# Fitting an Antibody to the Sheet of a DUF6314 Protein

How do you grip a surface that is flat in some places and bristling with charge in others? Our target, a DUF6314 domain-containing protein from Pseudomonadota, presents strands where glycines and alanines lie among long arginines. A binder has to get close to the small residues while accommodating the large ones.

Here is the target: MRDLRGFLEGAWRLRRRLEDRRGGRCGRFDGAAVFAPAGGELVYRERGVLRLGRYQGRAGRVYRYRFPAPGRADVAFEDGAAFHALDLGDGRCVVEHRCRDDIYRGRFHVAGPDAWQVVWLVAGPRKDQILTAGYQRVA

And here is our starting antibody Fv: VH: EVQLQESGAELMKPGASVKISCKATGYTFTYYYMEWIKQRPGHSLEWIGEIYPAIGLAYYNEKVKGKVTFTADASSNTAYMQLSSLTSEDSAVYYCARNDLHEVYWGQGTTLTVSS VL: DIELTQSPATLSVTPGDSVSLSCRASQSVKKKLHWYQQKSHESPRLLIKYANKLQSGIPSRFSGSGSGTDFTLSINSVETEDFGVYFCQQSDDLTLTFGGGTKLDIK

Predicted complex (target, then binder):
Amino acid sequence: MRDLRGFLEGAWRLRRRLEDRRGGRCGRFDGAAVFAPAGGELVYRERGVLRLGRYQGRAGRVYRYRFPAPGRADVAFEDGAAFHALDLGDGRCVVEHRCRDDIYRGRFHVAGPDAWQVVWLVAGPRKDQILTAGYQRVA
Amino acid sequence: EVQLQESGAELMKPGASVKISCKATGYTFTYYYMEWIKQRPGHSLEWIGEIYPAIGLAYYNEKVKGKVTFTADASSNTAYMQLSSLTSEDSAVYYCARNDLHEVYWGQGTTLTVSS
Amino acid sequence: DIELTQSPATLSVTPGDSVSLSCRASQSVKKKLHWYQQKSHESPRLLIKYANKLQSGIPSRFSGSGSGTDFTLSINSVETEDFGVYFCQQSDDLTLTFGGGTKLDIK
Repeated sequence: MRDLRGFLEGAWRLRRRLEDRRGGRCGRFDGAAVFAPAGGELVYRERGVLRLGRYQGRAGRVYRYRFPAPGRADVAFEDGAAFHALDLGDGRCVVEHRCRDDIYRGRFHVAGPDAWQVVWLVAGPRKDQILTAGYQRVA
Repeated sequence: EVQLQESGAELMKPGASVKISCKATGYTFTYYYMEWIKQRPGHSLEWIGEIYPAIGLAYYNEKVKGKVTFTADASSNTAYMQLSSLTSEDSAVYYCARNDLHEVYWGQGTTLTVSS
Repeated sequence: DIELTQSPATLSVTPGDSVSLSCRASQSVKKKLHWYQQKSHESPRLLIKYANKLQSGIPSRFSGSGSGTDFTLSINSVETEDFGVYFCQQSDDLTLTFGGGTKLDIK
């Protein structure tokens, strides 16, 4: 990937599956995500419906993407705090983030010019989860 | 330059329906959520909800459940809000707004008057 | 819903005075609190985003502070164009909410 910013920019259909292996429950998120220009960044916004057990409700999140090199991004939370780096030069990347006692390990894969995915493994004292997200470019 | 141009003032009777438009120029319409805000005379601002034009995904304030429907037409860069079963409580100025991380752009407002 | 309580409801001042407007949230909104100015028959105008980030084109006499539940908008040396209503708005929850407003009047 030589132009990660250009690849990400725009609108994506987002489908995410949650497997809570500790509780034996499955969840789904269906919605959209947009990477929109804001100064030197792309602002990532996702919105959709989360279904988990009996819970059904709207969910969303905001990240900031900066691009220090053509195939690389630094991802931050909405407030600017660091989340993880991302290097999709070869179309794949493994990342890690610690949040207190929990470890988030993400595996990113560019599946084609209009598709990418990420699998998060979340492990901690009270967590054992797999989150599988697929992104499909909106035509 | 980002601009949001709303449709003109409406005078309606109770029980009718009305559709307010918001035409966007100066940016990529499908990259941003469009917010809708209500302001009754002498009152504060009330968020009605938002639509994501790229796929027509809408989220509504629970307080307006069944009253309001959002749509969007990407070919004309126009968002729409339809209000149904109008009552005097719907008399207000209605704004569209485009919100992002750093800036907010507002339409000029559409005044809706519902009178018997 | 996150409730925002603004005080005072009305503030009467003479041009040149310095003032502070308060916004209190019913729960922490971190720094996701924004300030607007609205003049009669006009759309709201964004002054400050994320508690303290002054918007382009807004005079430097405006500043914001706070985090969590307590936020302040300050105006140093109020000018005649500053009279109007000021609203706070939070975006920490997906259901956006506004405060009731503070009217800044000439004394």

Residues are numbered sequentially along each chain. Every structure and every change in binding comes from a computer prediction, with nothing measured at the bench. Each round tests a mutation against the working design, the best so far.

## The second loop of each chain

We begin with aspartate in place of heavy Leu57, and predicted binding is improved. The leucine only grazes target Gly31, Ala32 and Arg47, and the aspartate grazes just the first two. Those contacts explain little, though a negative charge may suit this arginine-rich neighborhood. Asp57 enters the working design.

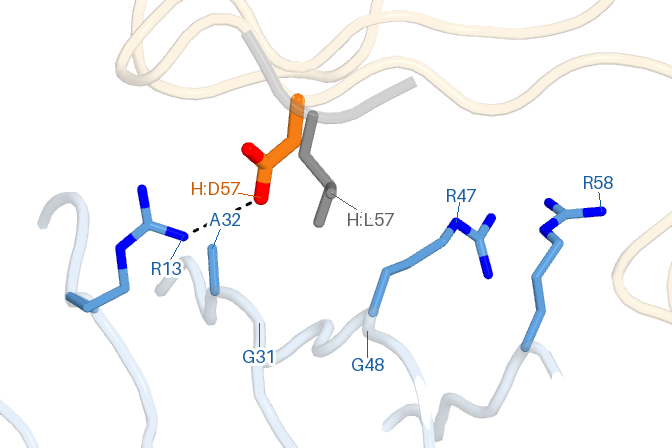
Aspartate in place of heavy Leu57 near target Arg13, Gly31, Ala32 and Arg47, with the old side chain gray, the new one orange and target residues blue. The close-ups each come from a single predicted structure, whose polar contacts are dashed; the text goes by what most predictions agree on, which may be fewer bonds.

Next, glycine in place of heavy Ala54 leaves predicted binding essentially unchanged. Alanine brushes target Ala11 and Val138, and glycine brushes only Val138. The methyl group seems to contribute little, and we keep Ala54.

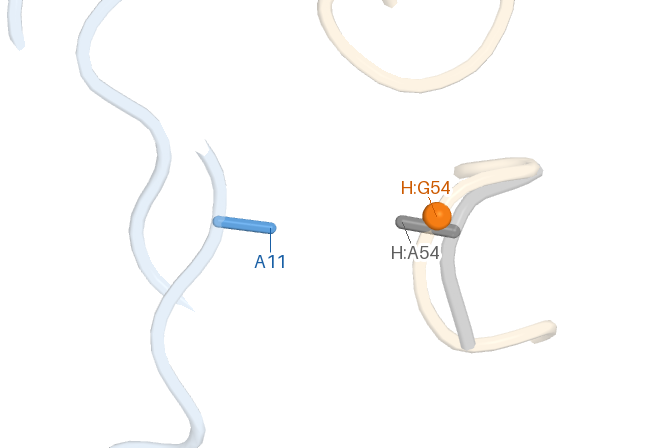
Glycine in place of heavy Ala54, beside target Ala11.

Serine in place of light Asn52 is predicted to be harmless. Neither residue makes a consistent contact with the target, which probably explains the indifference. Asn52 stays.

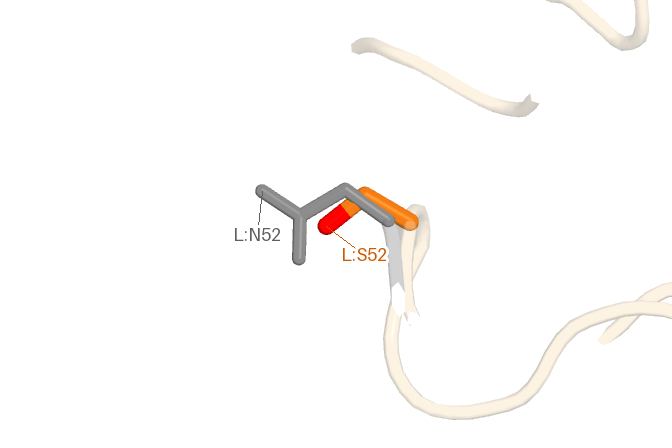
Serine in place of light Asn52, with no target residue near enough to draw.

## The first heavy loop

Arginine in place of heavy Tyr31 is predicted to diminish binding. The tyrosine hydrogen-bonds to target Glu9 and lies against Glu9, Gly10, Ala36 and Pro37. Arginine forms a salt bridge with Glu9 but abandons the rest. An exposed ion pair is apparently poor compensation for leaving that nonpolar patch, so we decline the mutation.

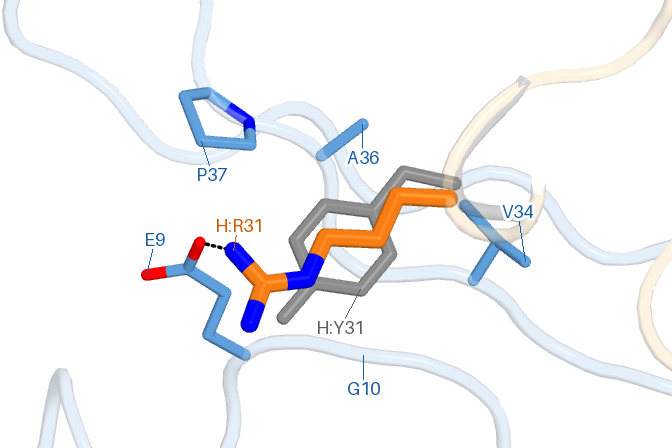
Arginine in place of heavy Tyr31, with target Glu9, Gly10, Ala36 and Pro37.

Proline in place of heavy Tyr33 is predicted to boost binding. Tyrosine rests on target Arg45 and Arg47, while proline touches only Arg45. But look at the neighbors. Heavy Tyr52 gives up target Ala11 and settles against Arg47, and heavy Tyr59 gains a hydrogen bond to the Arg47 backbone. Removing a bulky ring may let these others seat better. We carry Pro33 forward.

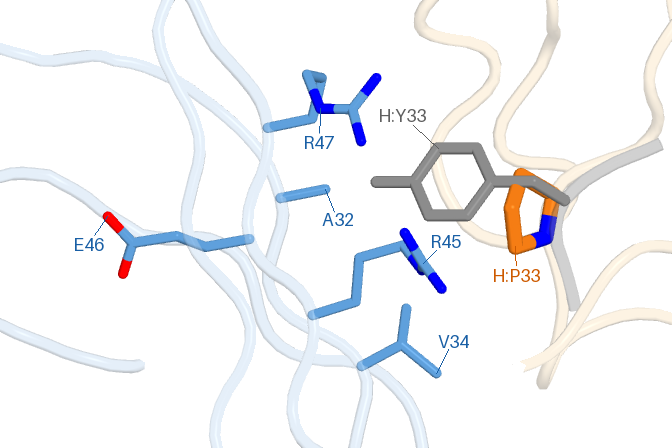
Proline in place of heavy Tyr33, facing target Val34, Arg45 and Arg47.

With isoleucine in place of heavy Tyr31, predicted binding is improved. The hydrogen bond to target Glu9 disappears, and the new side chain sits on Gly10 and Ala36. Meanwhile heavy Tyr32 picks up target Pro37, heavy Asp100 meets Ala38, and heavy Leu101 reaches Val62. A compact hydrophobic group plausibly fits this shallow patch and lets the surrounding loops close in. Ile31 joins the working design.

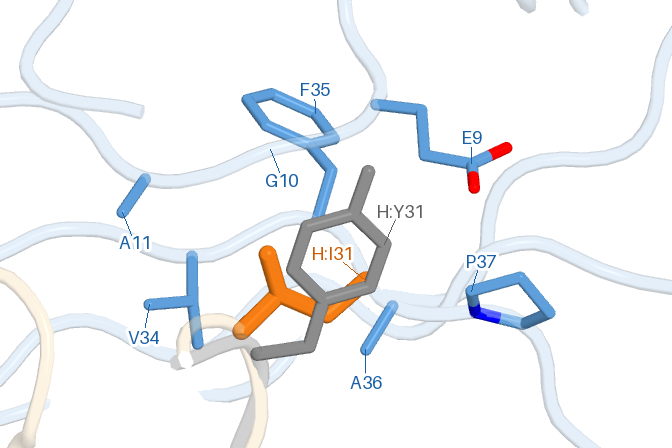
Isoleucine in place of heavy Tyr31, near target Glu9, Gly10, Ala36 and Pro37.

## The strands beneath the second heavy loop

Threonine in place of heavy Tyr59 is predicted to impair binding. Besides its hydrogen bond to the backbone of target Arg47, tyrosine covers Arg47, Gly48 and Arg58. Threonine reaches only Arg58, hydrogen-bonding to it. Heavy Asp57 switches its salt bridge from target Arg13 to Arg58, while light Thr95 loses its bond to Arg58. The likely cost is leaving Arg47 and Gly48 uncovered here, and we retain the tyrosine.

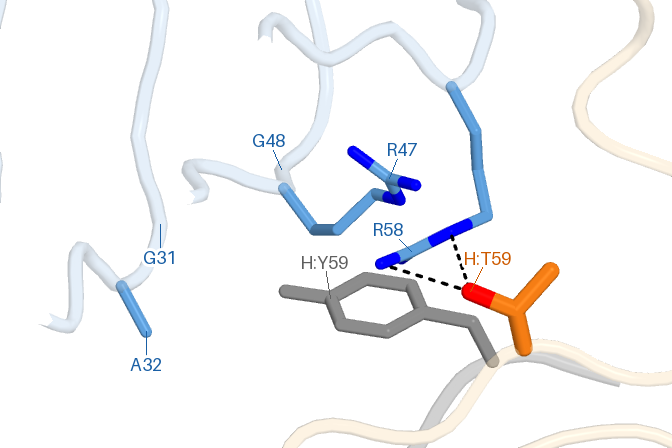
Threonine in place of heavy Tyr59, with target Arg47, Gly48 and Arg58.

For threonine in place of heavy Ile55, predicted binding is about the same. Isoleucine contacts target Ala32 and Val138, whereas threonine contacts Ala32 and Arg13. That looks like an even trade, and Ile55 remains.

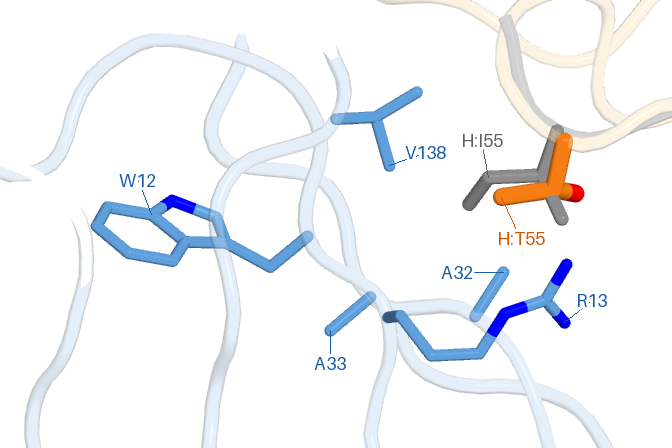
Threonine in place of heavy Ile55, among target Arg13, Ala32 and Val138.

Now take leucine in place of heavy Tyr59: predicted binding is sharply reduced. Leucine touches target Arg58 but loses Arg47 and Gly48, and heavy Tyr52 comes away from target Ala32, as it does with Thr59. Hydrophobicity alone seems insufficient. Leucine also lacks threonine's hydrogen bond to Arg58, which might account for the larger drop. We set it aside.

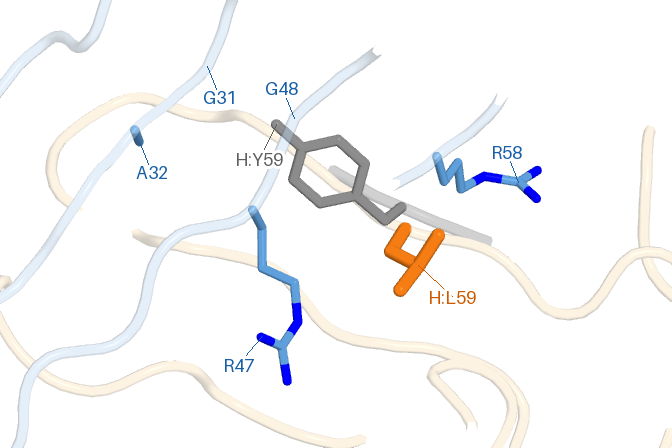
Leucine in place of heavy Tyr59, beside target Arg47, Gly48 and Arg58.

Phenylalanine in place of heavy Tyr59 is predicted to be harmless. The backbone hydrogen bond and the contact with target Arg58 are gone, yet the ring still lies on Arg47 and Gly48. Taken together, these variants suggest that the flat aromatic face matters more than the hydroxyl. Glycine, having no side chain, lets a ring come right down to the strand. With nothing gained, Tyr59 stays.

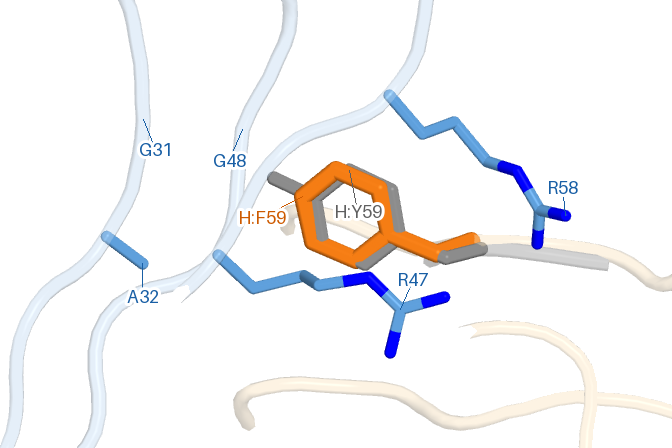
Phenylalanine in place of heavy Tyr59, over target Arg47, Gly48 and Arg58.

## The third loop of each chain

Aspartate in place of heavy Asn99 leaves predicted binding effectively unchanged. Both residues hydrogen-bond to target Arg45 through their own backbone, and the added charge forms no salt bridge. A main-chain interaction would presumably be insensitive to such a swap. We keep Asn99.

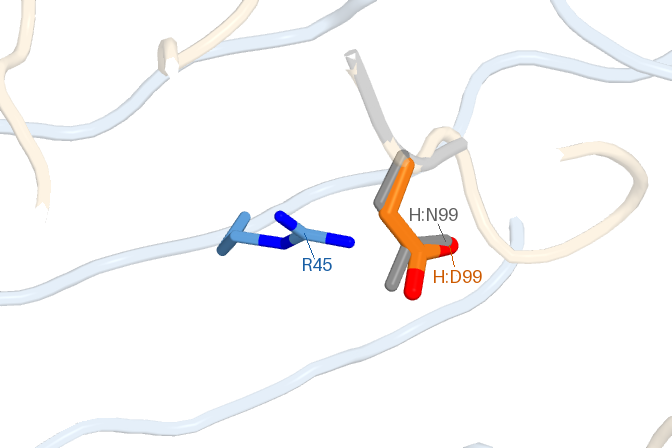
Aspartate in place of heavy Asn99, next to target Arg45.

Glutamate in place of heavy Asp100 is predicted to be harmful. Aspartate nestles against target Ala38, but glutamate merely skims Pro37 and Ala38. Heavy Tyr32, Leu101 and His102 also lose their packing against target Pro37, Val62 and Gly39, respectively. The charge is identical, so the extra methylene probably disturbs a close fit. Asp100 is retained.

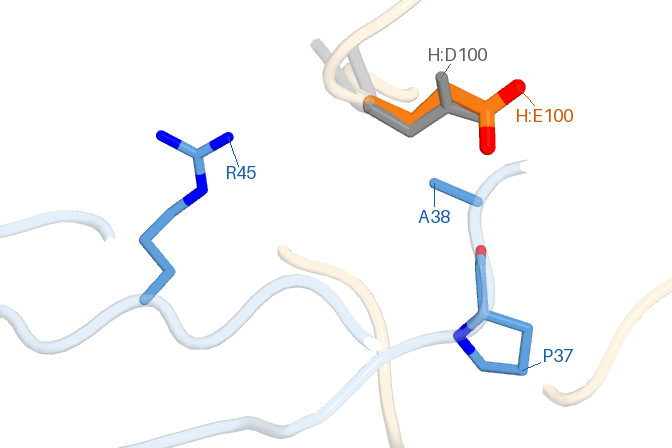
Glutamate in place of heavy Asp100, near target Pro37, Ala38 and Arg45.

With glutamate in place of light Thr95, predicted binding holds steady. Threonine hydrogen-bonds to target Arg58, and glutamate lies against that same arginine in a salt bridge. Burying a charge costs it favorable contact with water, which may cancel the benefit. We stay with Thr95.

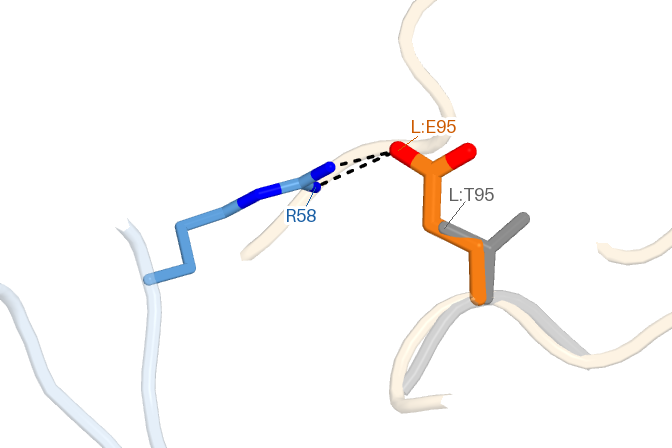
Glutamate in place of light Thr95, with target Arg58.

## The patch at target Gly10 and Ala36

Valine in place of heavy Ile31 is predicted to diminish binding. Both side chains sit on target Gly10 and Ala36, so the contacts offer no clear explanation. Valine is one carbon smaller and may fill the space less completely. We keep Ile31.

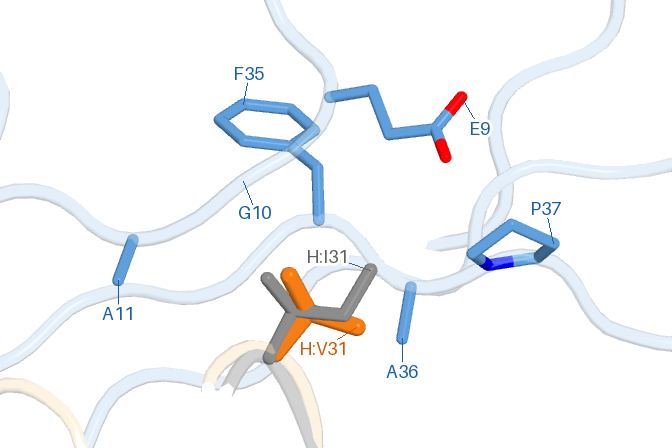
Valine in place of heavy Ile31, by target Gly10 and Ala36.

## What this surface asks of a binder

The best design overall carries heavy Ile31, Pro33 and Asp57. Its modelled interface is a confident one, and it is predicted to bind far better than our starting antibody.

Its sequence is: VH: EVQLQESGAELMKPGASVKISCKATGYTFTIYPMEWIKQRPGHSLEWIGEIYPAIGDAYYNEKVKGKVTFTADASSNTAYMQLSSLTSEDSAVYYCARNDLHEVYWGQGTTLTVSS VL: DIELTQSPATLSVTPGDSVSLSCRASQSVKKKLHWYQQKSHESPRLLIKYANKLQSGIPSRFSGSGSGTDFTLSINSVETEDFGVYFCQQSDDLTLTFGGGTKLDIK

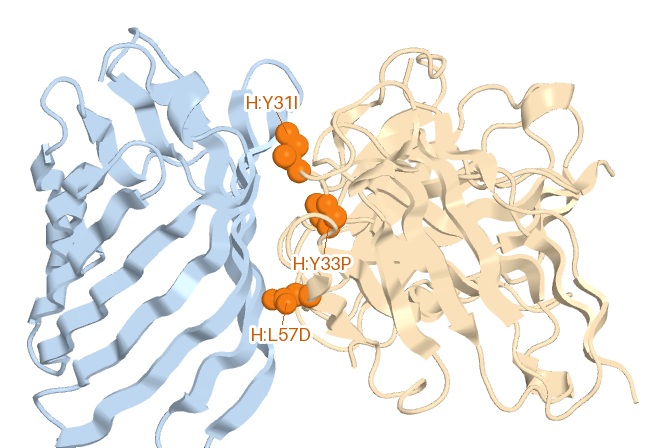
The whole final complex, with the target pale blue, the binder pale orange and the side chains that differ from the start as orange spheres.

So what do the predictions favor? At heavy 31, they favor isoleucine over target Gly10 and Ala36, ahead of tyrosine, arginine or valine. At heavy 33, they prefer compact proline, with heavy Tyr52 lying against target Arg47. Heavy 57 suits aspartate, which pairs with target Arg13 in the final model. Heavy 59 calls for an aromatic ring across target Arg47 and Gly48, and heavy 100 for the shorter acid beside Ala38.

Other modelled contacts go untested. Heavy Glu50 pairs with target Arg47, heavy Tyr32 bonds to the Pro37 backbone, and heavy His102 to Glu41 and Arg64. Heavy Leu101 covers target Val43 and Val62, light Leu94 lies on Arg47, Arg58 and Ala59, and light Lys32 and Tyr50 hold Glu78.

Heavy 54, 55 and 99 and light 52 and 95 tolerate the substitutions tried. The predictions argue against removing the ring at heavy 59, lengthening heavy 100, or giving up close packing for a salt bridge. On this surface, they favor getting the shape to fit first and adding charge where that fit allows.